# Reworking a minibinder against a cystatin-like protein

The binder covered a patch of β-sheet and its neighboring loops on a cystatin-like protein from Elasmobranchii, the sharks and rays. This surface offered leucines and aromatic rings, with charged side chains alongside.

Target sequence: MAIDWQCRCAFIHIVFISVSTINQGLGSKSIHPHDKEVQNSLDFAVESFNTFSKDDHLFKVTRVVSARVEDLGGLLYILDAKLGRTQCRKGADENLTSCSSTEVAGLAKKFLCHFEVLSTFWRDEKYILQSNCKPLSRQE

Starting binder, 75 residues: NEEREEEIFEELDRLLREALRTPDDPEAPAEILEELARLLASVDIASMSPEIRPQVIFVKRVIALLYARAAAAAQ

Computed backbone of the complex, before any changes:
């Protein structure tokens, strides 16, 4: 119902339709998971995930499933990654890269996450446009 | 004129950053998106200076993405 108000404003519709039609012609490209900005964007997204997680342990990337980049004038990184619960607790002095994943039954938690990370080109700032994580109930 | 264009871009940048600063919600607040859309509609992008035009086009593209996601989430 809130969407109907936004959609009924012909002014807003005209602006969004024009931008979407023009911009969607650029598309996205595959990029190596080891690319510096892919890694920086994953670090940013995982930091955000850990900040909002209710779990008392840190999660880290265990596998990059895919990495894509879209050039909007600035860069949009489109990242699919598996996250795993580590043995490191939140607030410890541990570096996340030194934390091992937990494989003990009942303690292991894994997520398949879709992140979209935006970098502006006039400031050195990153933003999360999308962060959707689904729990993985088996060894996947 | 260029002064007006720079003021408009600074306001666009400020509103976009506010819309993106919501850590619990990957989608921008509807009110901020509507204000961004109104401000963008007050601008003739084709007549803007070459220094500012790419930044405004980028903001416009990001707003379109955020709006499309908000619309999809409501479905």
């Amino acid at each position: 119902m809130a969407i109907d108000w936004q959609c009924r404003c012909a002014f807003i519709h005209i602006v969004f339709i024009s931008v979407s039609t023009i911009n969607q012609g650029l598309g996205s490209k595959s990029i190596h998971p080891h690319d510096k900005e892919v890694q920086n964007s994953l670090d940013f997204a995982v930091e955000s995930f850990n900040t909002f997680s209710k779990d008392d342990h840190l999660f880290k990337v265990t596998r990059v499933v895919s990495a894509r980049v879209e050039d909007l004038g600035g860069l949009l990184y489109i990242l699919d990654a598996k996250l795993g619960r580590t043995q490191c607790r939140k607030g410890a002095d541990e570096n996340l890269t030194s934390c091992s994943s937990t494989e003990v039954a009942g303690l292991a938690k894994k997520f398949l996450c879709h992140f979209e990370v935006l970098s502006t080109f006039w400031r050195d700032e990153k933003y999360i446009l999308q962060s959707n994580c689904k729990p993985l109930s088996r060894q996947e | 004129n260029e002064e007006r264009e720079e003021e408009i871009f600074e306001e666009l940048d400020r509103l976009l950053r506010e819309a993106l600063r919501t850590p619990d919600d990957p989608e921008a607040p509807a009110e901020i998106l509507e204000e961004l859309a109104r401000l963008l509609a007050s601008v003739d992008i084709a007549s803007m200076s070459p220094e500012i035009r790419p930044q405004v086009i980028f903001v416009k593209r990001v707003i379109a993405l955020l709006y499309a996601r908000a619309a999809a989430a409501a479905q």

Binder helices 1 and 3 met the target's Leu118, Tyr127 and Leu129 on the strands, and its Phe121 and Trp122 on the connecting loop. Each mutant was built from and compared with the best design so far, the template. All structures and outcomes came from computational prediction, and none was measured.

## V62R

In the V62R mutant, predicted recognition of the target was poorer than in the template. Binder Val62 had rested against target Leu118, whereas the arginine mutant could not be placed reliably. A long, charged side chain probably suited this nonpolar spot badly, and valine stayed.

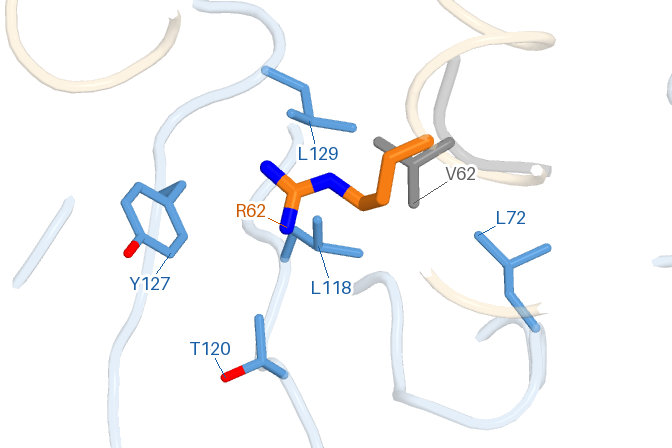
V62R laid onto the template's pose, with the old side chain gray, the new one orange, and target Leu72, Leu118, Thr120, Tyr127 and Leu129 blue. The close-ups each come from a single predicted structure, whose polar contacts are dashed; the text follows the consensus of the predictions, so the two can differ.

## Q55K

Q55K in helix 3 strengthened predicted binding and entered the template. Like the glutamine, the lysine lay against target Phe121 and Trp122, while binder Glu34 gained contact with target Arg8. Lysine's methylenes and positive tip both suit aromatic faces, which may explain the gain.

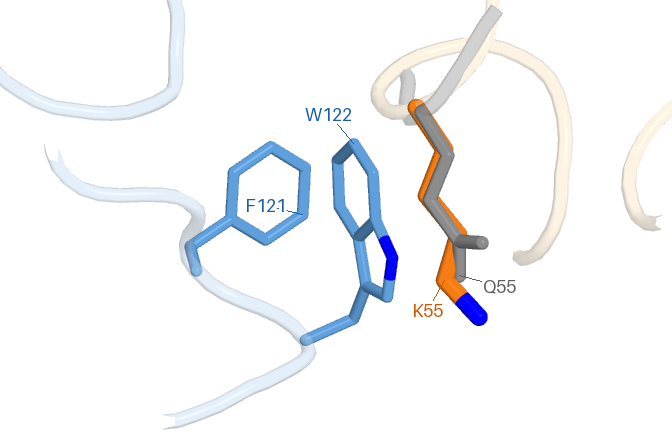
Q55K with target Phe121 and Trp122.

## L16F

For the binder carrying L16F, modelled association was favored over the template, and the swap was kept. Leu16, on binder helix 1, had made no consistent contact, but phenylalanine grazed target Leu118, Thr120 and Trp122. The larger ring may have begun to fill a gap.

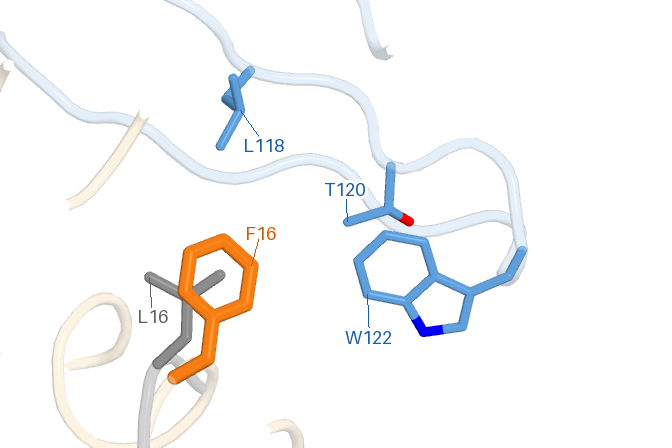
L16F with target Leu118, Thr120 and Trp122.

## K55E

The K55E mutant was predicted to bind far worse. Binder Lys55 had leaned on target Phe121 and Trp122, and with glutamate no dependable arrangement emerged. A carboxylate is a poor partner for electron-rich ring faces, a plausible cause that no contacts could confirm.

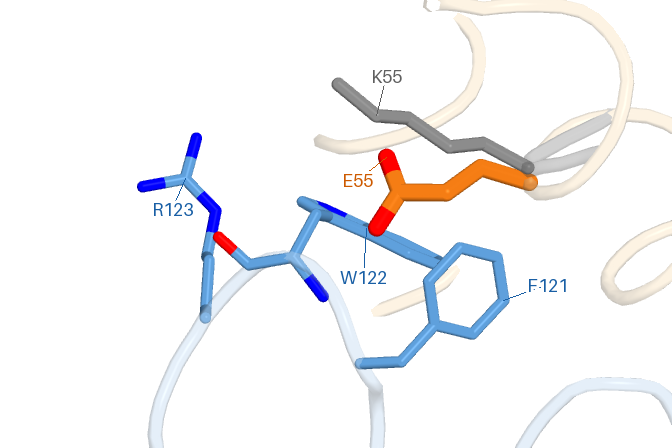
K55E laid onto the template's pose, with target Phe121, Trp122 and Arg123.

## F58A

F58A was expected to weaken the complex greatly. Binder Phe58 had spanned the target's Leu72–Gly74 loop and its Leu118, Thr120, Phe121 and Trp122. Alanine reached only Gly73 and Trp122, the binder shifted, and its Arg61 lost a hydrogen bond to the target's Leu72 backbone. The ring apparently anchored helix 3 between the loops.

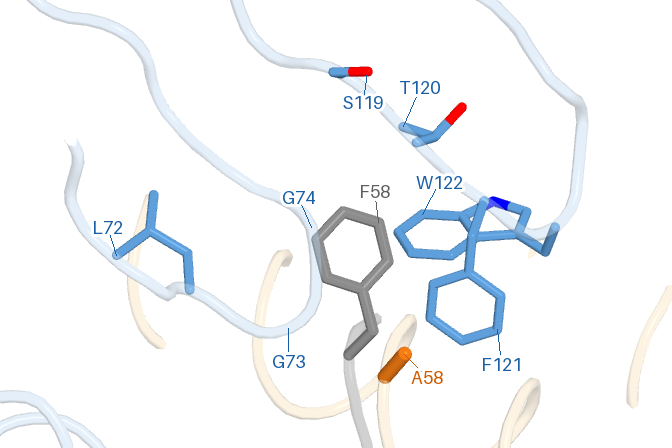
F58A with target Leu72–Gly74 and Ser119–Trp122.

## E34D

In the E34D mutant, computed recognition about equalled that of the template, which stayed unchanged. Either acid on binder helix 2 formed a salt bridge with target Arg8, so shortening the side chain seemed to cost little.

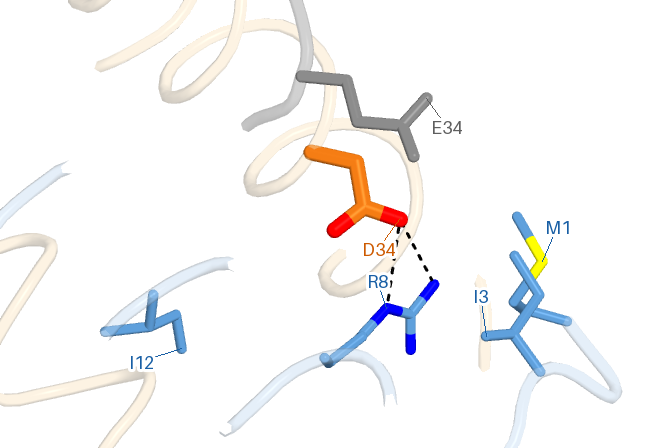
E34D with target Met1, Ile3, Arg8 and Ile12.

## F16V+P26K+E27L

Together, F16V+P26K+E27L sharply weakened predicted binding. Binder Val16 lost the ring's light contact with target Leu118, Thr120 and Trp122, and Leu27 lost the glutamate's brush with target Met1 and Trp5. Binder loop position 26 had no steady partner either way. Removing Phe16 was a likely contributor, given the earlier gain, but these swaps were not separated.

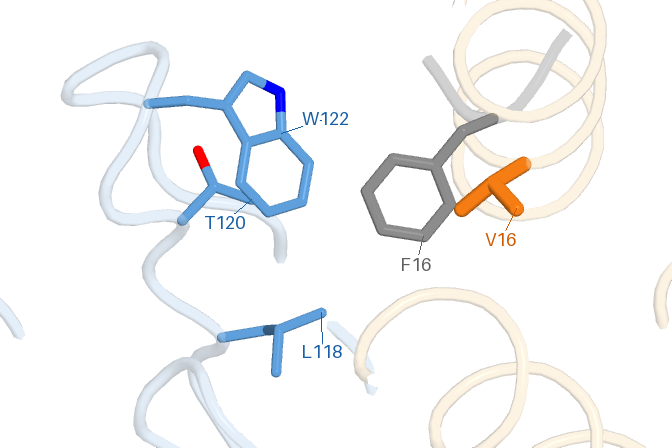
F16V with target Leu118, Thr120 and Trp122.

## V59L+Y67E+R69K

With V59L+Y67E+R69K, all in helix 3, predicted association was favored, and this mutant became the template. Binder Leu59 kept valine's contact with target Trp122, while Glu67 gave up tyrosine's contacts with target Ile12 and Phe16. Binder Lys69 preserved the salt bridge to target Glu116 and hydrogen-bonded to Gln130.

The binder also moved: its own Phe16 settled against target Leu118 and Tyr127, its Arg17 met that same tyrosine, and its Glu34 lost the salt bridge to target Arg8. Better seating on the sheet may have outweighed the losses, though no single swap could be credited.

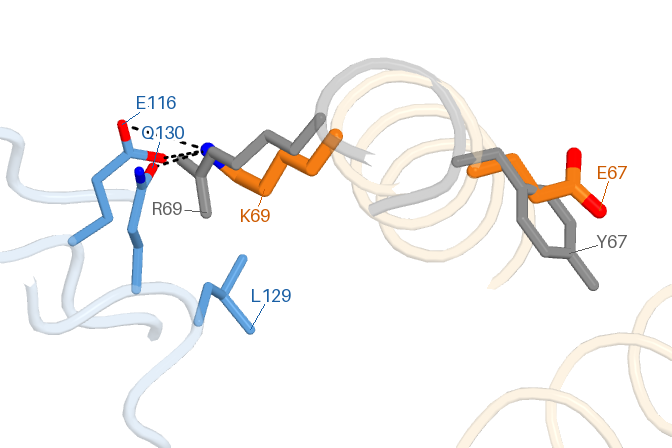
Y67E+R69K, with the old binder laid onto the new pose, and target Glu116, Leu129 and Gln130.

## A46P

The A46P mutant was modelled to bind about as well as the template and was not kept. Neither residue engaged the target from this binder loop, which seemed to tolerate proline's stiffness.

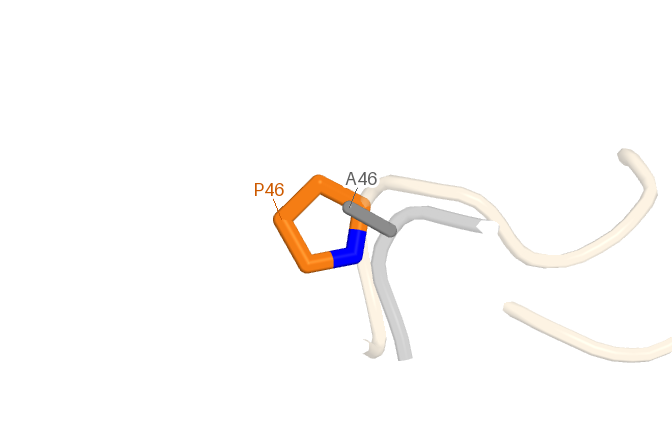
A46P, with no target residue close enough to draw.

## L59A

L59A was expected to destabilize the complex severely. Binder Leu59 had touched target Trp122, and alanine fell short. The pose changed, pulling binder Phe16 off target Leu118 and Tyr127, and binder Arg17 off that tyrosine too. Leucine's bulk probably helped set the position of helix 1 as well as helix 3.

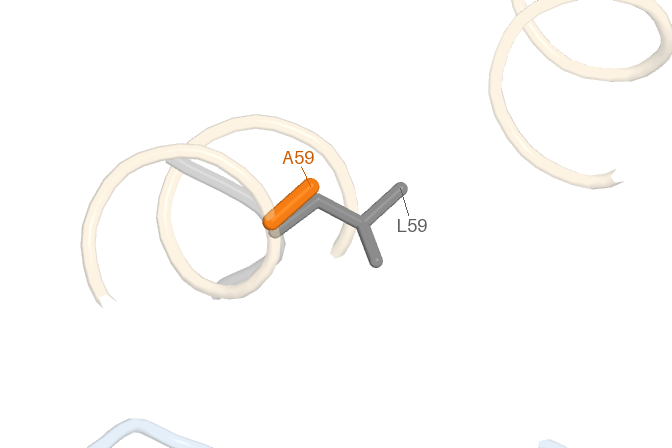
L59A, with the old binder laid onto the new pose and no target residue near enough to draw.

## K55Y

In the K55Y mutant, predicted recognition was poorer than in the template. Tyrosine retained the contact with target Trp122 but lost Phe121. As the binder shifted, its Phe9, Arg17 and Pro54 parted from target Trp122, Tyr127 and Phe121, respectively. A rigid ring may have fitted this loop less readily than flexible lysine.

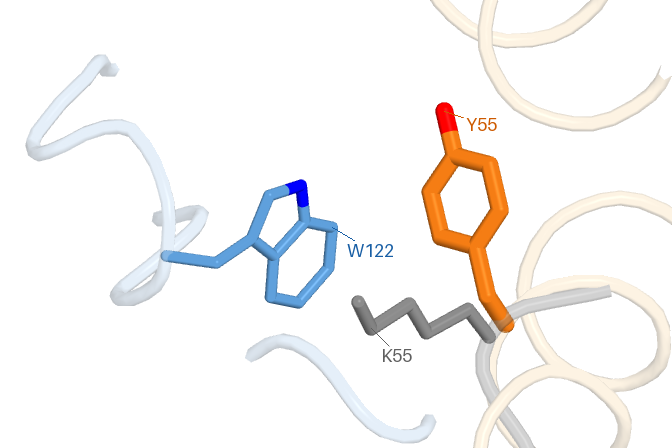
K55Y beside target Trp122, with the old binder laid onto the new pose.

## K55F

K55F in the binder weakened computed binding. Phenylalanine also held only target Trp122, and the same contacts were lost elsewhere. That pointed to the ring's shape or the missing charge, rather than tyrosine's hydroxyl, as the trouble.

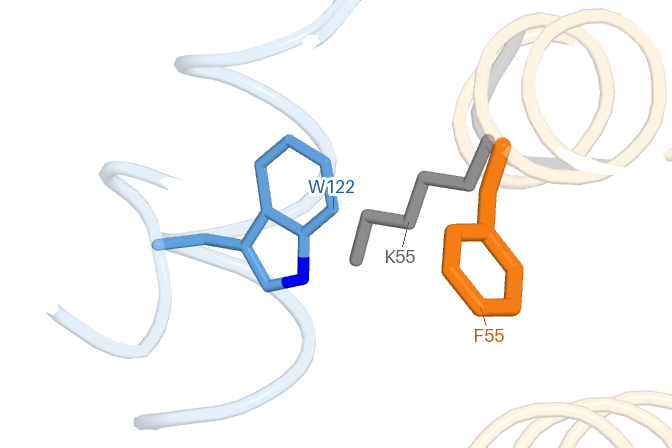
K55F beside target Trp122, with the old binder laid onto the new pose.

## F58L

For the binder carrying F58L, modelled association was disfavored relative to the template. Leucine still bridged the target's loops but no longer reached its Leu118. The penalty was milder than for alanine in an earlier template, suggesting that this site rewarded hydrophobic bulk extending to the strand.

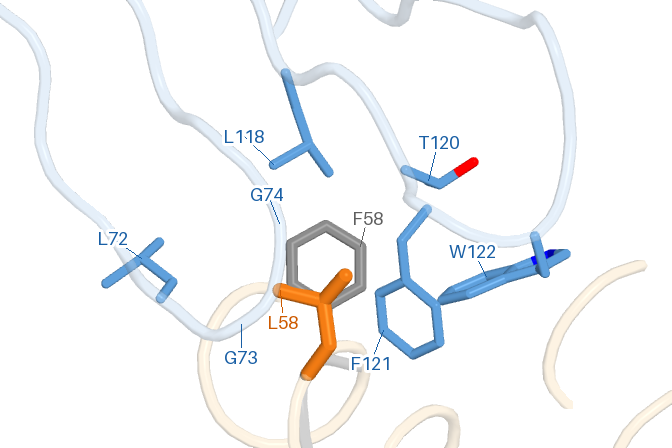
F58L, with the old binder laid onto the new pose, and target Leu72–Gly74, Leu118 and Thr120–Trp122.

## K55E+L59N+R61K

The K55E+L59N+R61K mutant was predicted to bind much worse. Binder Glu55 hydrogen-bonded to target Trp122 and paired with Arg123, but left Phe121. Binder Asn59 lost hold of target Trp122, and Lys61 touched target Leu72 without arginine's backbone hydrogen bond. Binder Phe9 and Phe16 also lost contacts. The new polar bonds apparently could not replace the lost packing, although each swap's share remained unknown.

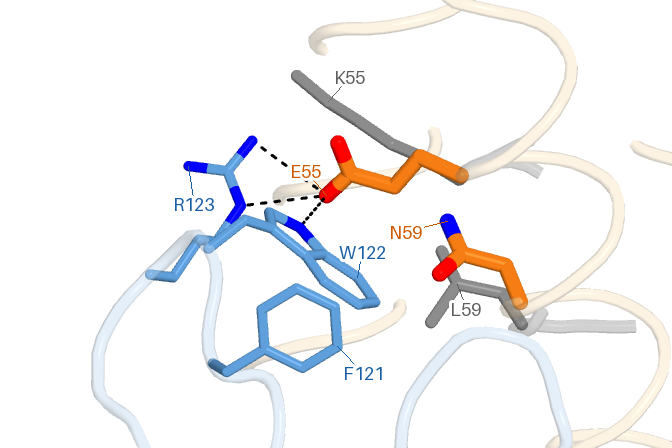
K55E+L59N with target Phe121, Trp122 and Arg123.

## D24G+L59V+V62L

D24G+L59V+V62L was expected to weaken the complex. In the binder, loop residue Gly24 lost aspartate's faint contact with target Phe52, Val59 missed target Trp122, and Leu62 kept target Leu118 and Leu129. Binder Pro54 and Phe58 both came away from target Phe121. Redistributing bulk along helix 3 may have spoiled the fit, though the glycine could also have contributed.

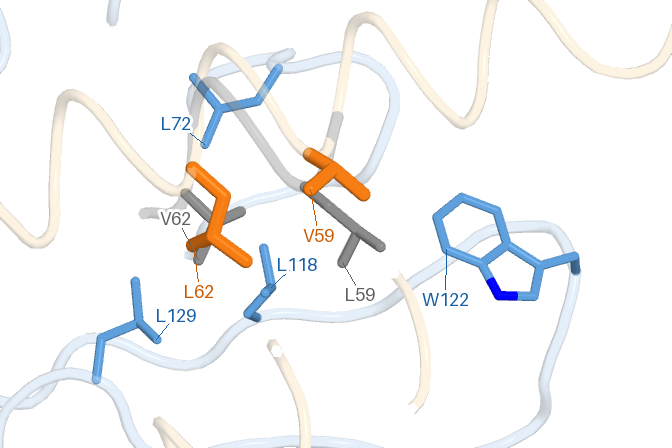
L59V+V62L with target Leu72, Leu118, Trp122 and Leu129.

## K69Y

In the K69Y mutant, predicted recognition was on par with the template, so lysine stayed. Tyrosine lay against target Glu116 and Gln130, the lysine's partners, and hydrogen-bonded to Glu116. The salt bridge therefore seemed replaceable.

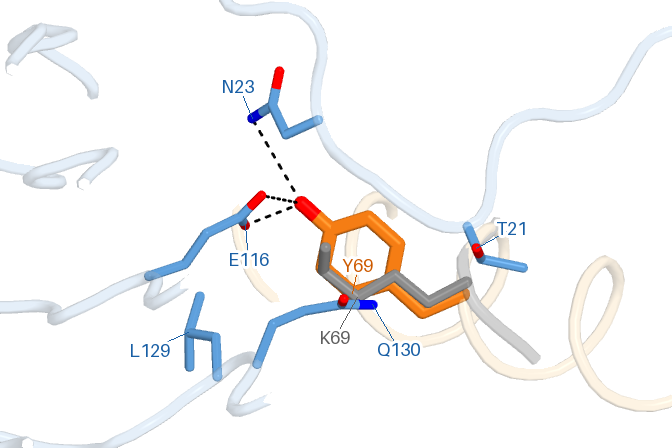
K69Y with target Thr21, Asn23, Glu116, Leu129 and Gln130.

## F9Y+P23M+R61V

F9Y+P23M+R61V in the binder greatly weakened modelled binding. On helix 1, Tyr9 traded packing against target Trp122 for a hydrogen bond, while loop residue Met23 skimmed target Leu129 instead of Phe52. Binder Val61 still touched target Leu72, but its side chain could not hydrogen-bond to the backbone. The binder shifted and lost contacts with target Leu118, Phe121 and Tyr127. The swaps at 9 and 61 were the likelier causes, but neither was tested alone.

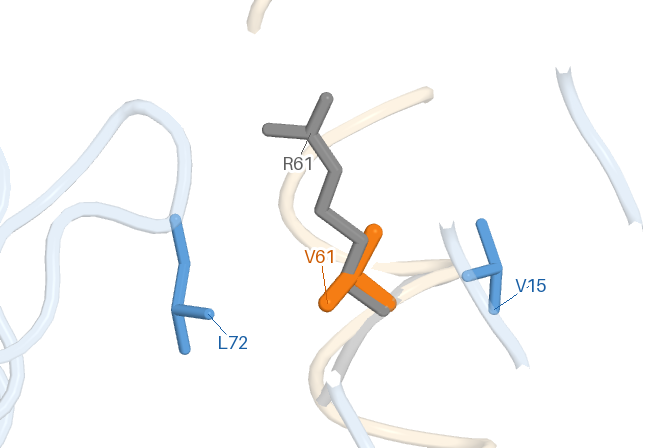
R61V, with the old binder laid onto the new pose, and target Val15 and Leu72.

## The final design: L16F+Q55K+V59L+Y67E+R69K

The best design carried L16F+Q55K+V59L+Y67E+R69K. It was predicted to bind far better than the starting binder, and its interface was modelled with confidence.

Final sequence: NEEREEEIFEELDRLFREALRTPDDPEAPAEILEELARLLASVDIASMSPEIRPKVIFLKRVIALLEAKAAAAAQ

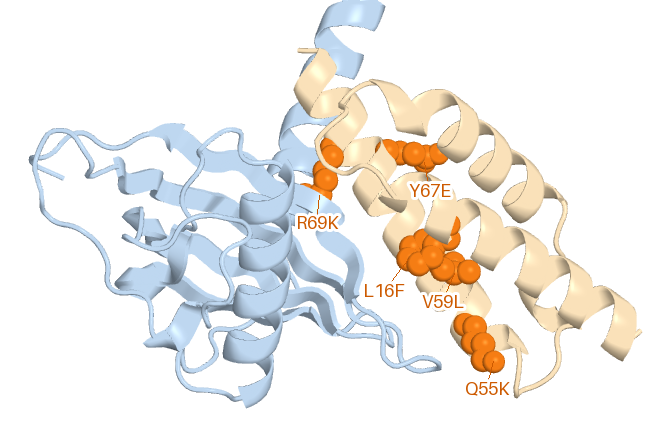
The final complex, with the target pale blue, the binder pale orange, and side chains that differ from the start as orange spheres.

## What this target wants

The predictions favored close packing around the target's Phe121–Trp122 loop and across its Leu118, Tyr127 and Leu129. On binder helix 3, that meant phenylalanine at 58 between the loops, leucine at 59 against the tryptophan, lysine at 55 along the rings, and a compact nonpolar residue at 62. On helix 1, phenylalanine at 16 reached the sheet. Binder Phe9 and the backbone-bonding Arg61 looked worth keeping, though the evidence came only from combined swaps.

Binder position 69 accepted lysine or tyrosine opposite target Glu116, and positions 34 and 46 tolerated the swaps tried. The predictions disfavored smaller side chains at 58 or 59, acidic or aromatic ones at 55, and arginine at 62.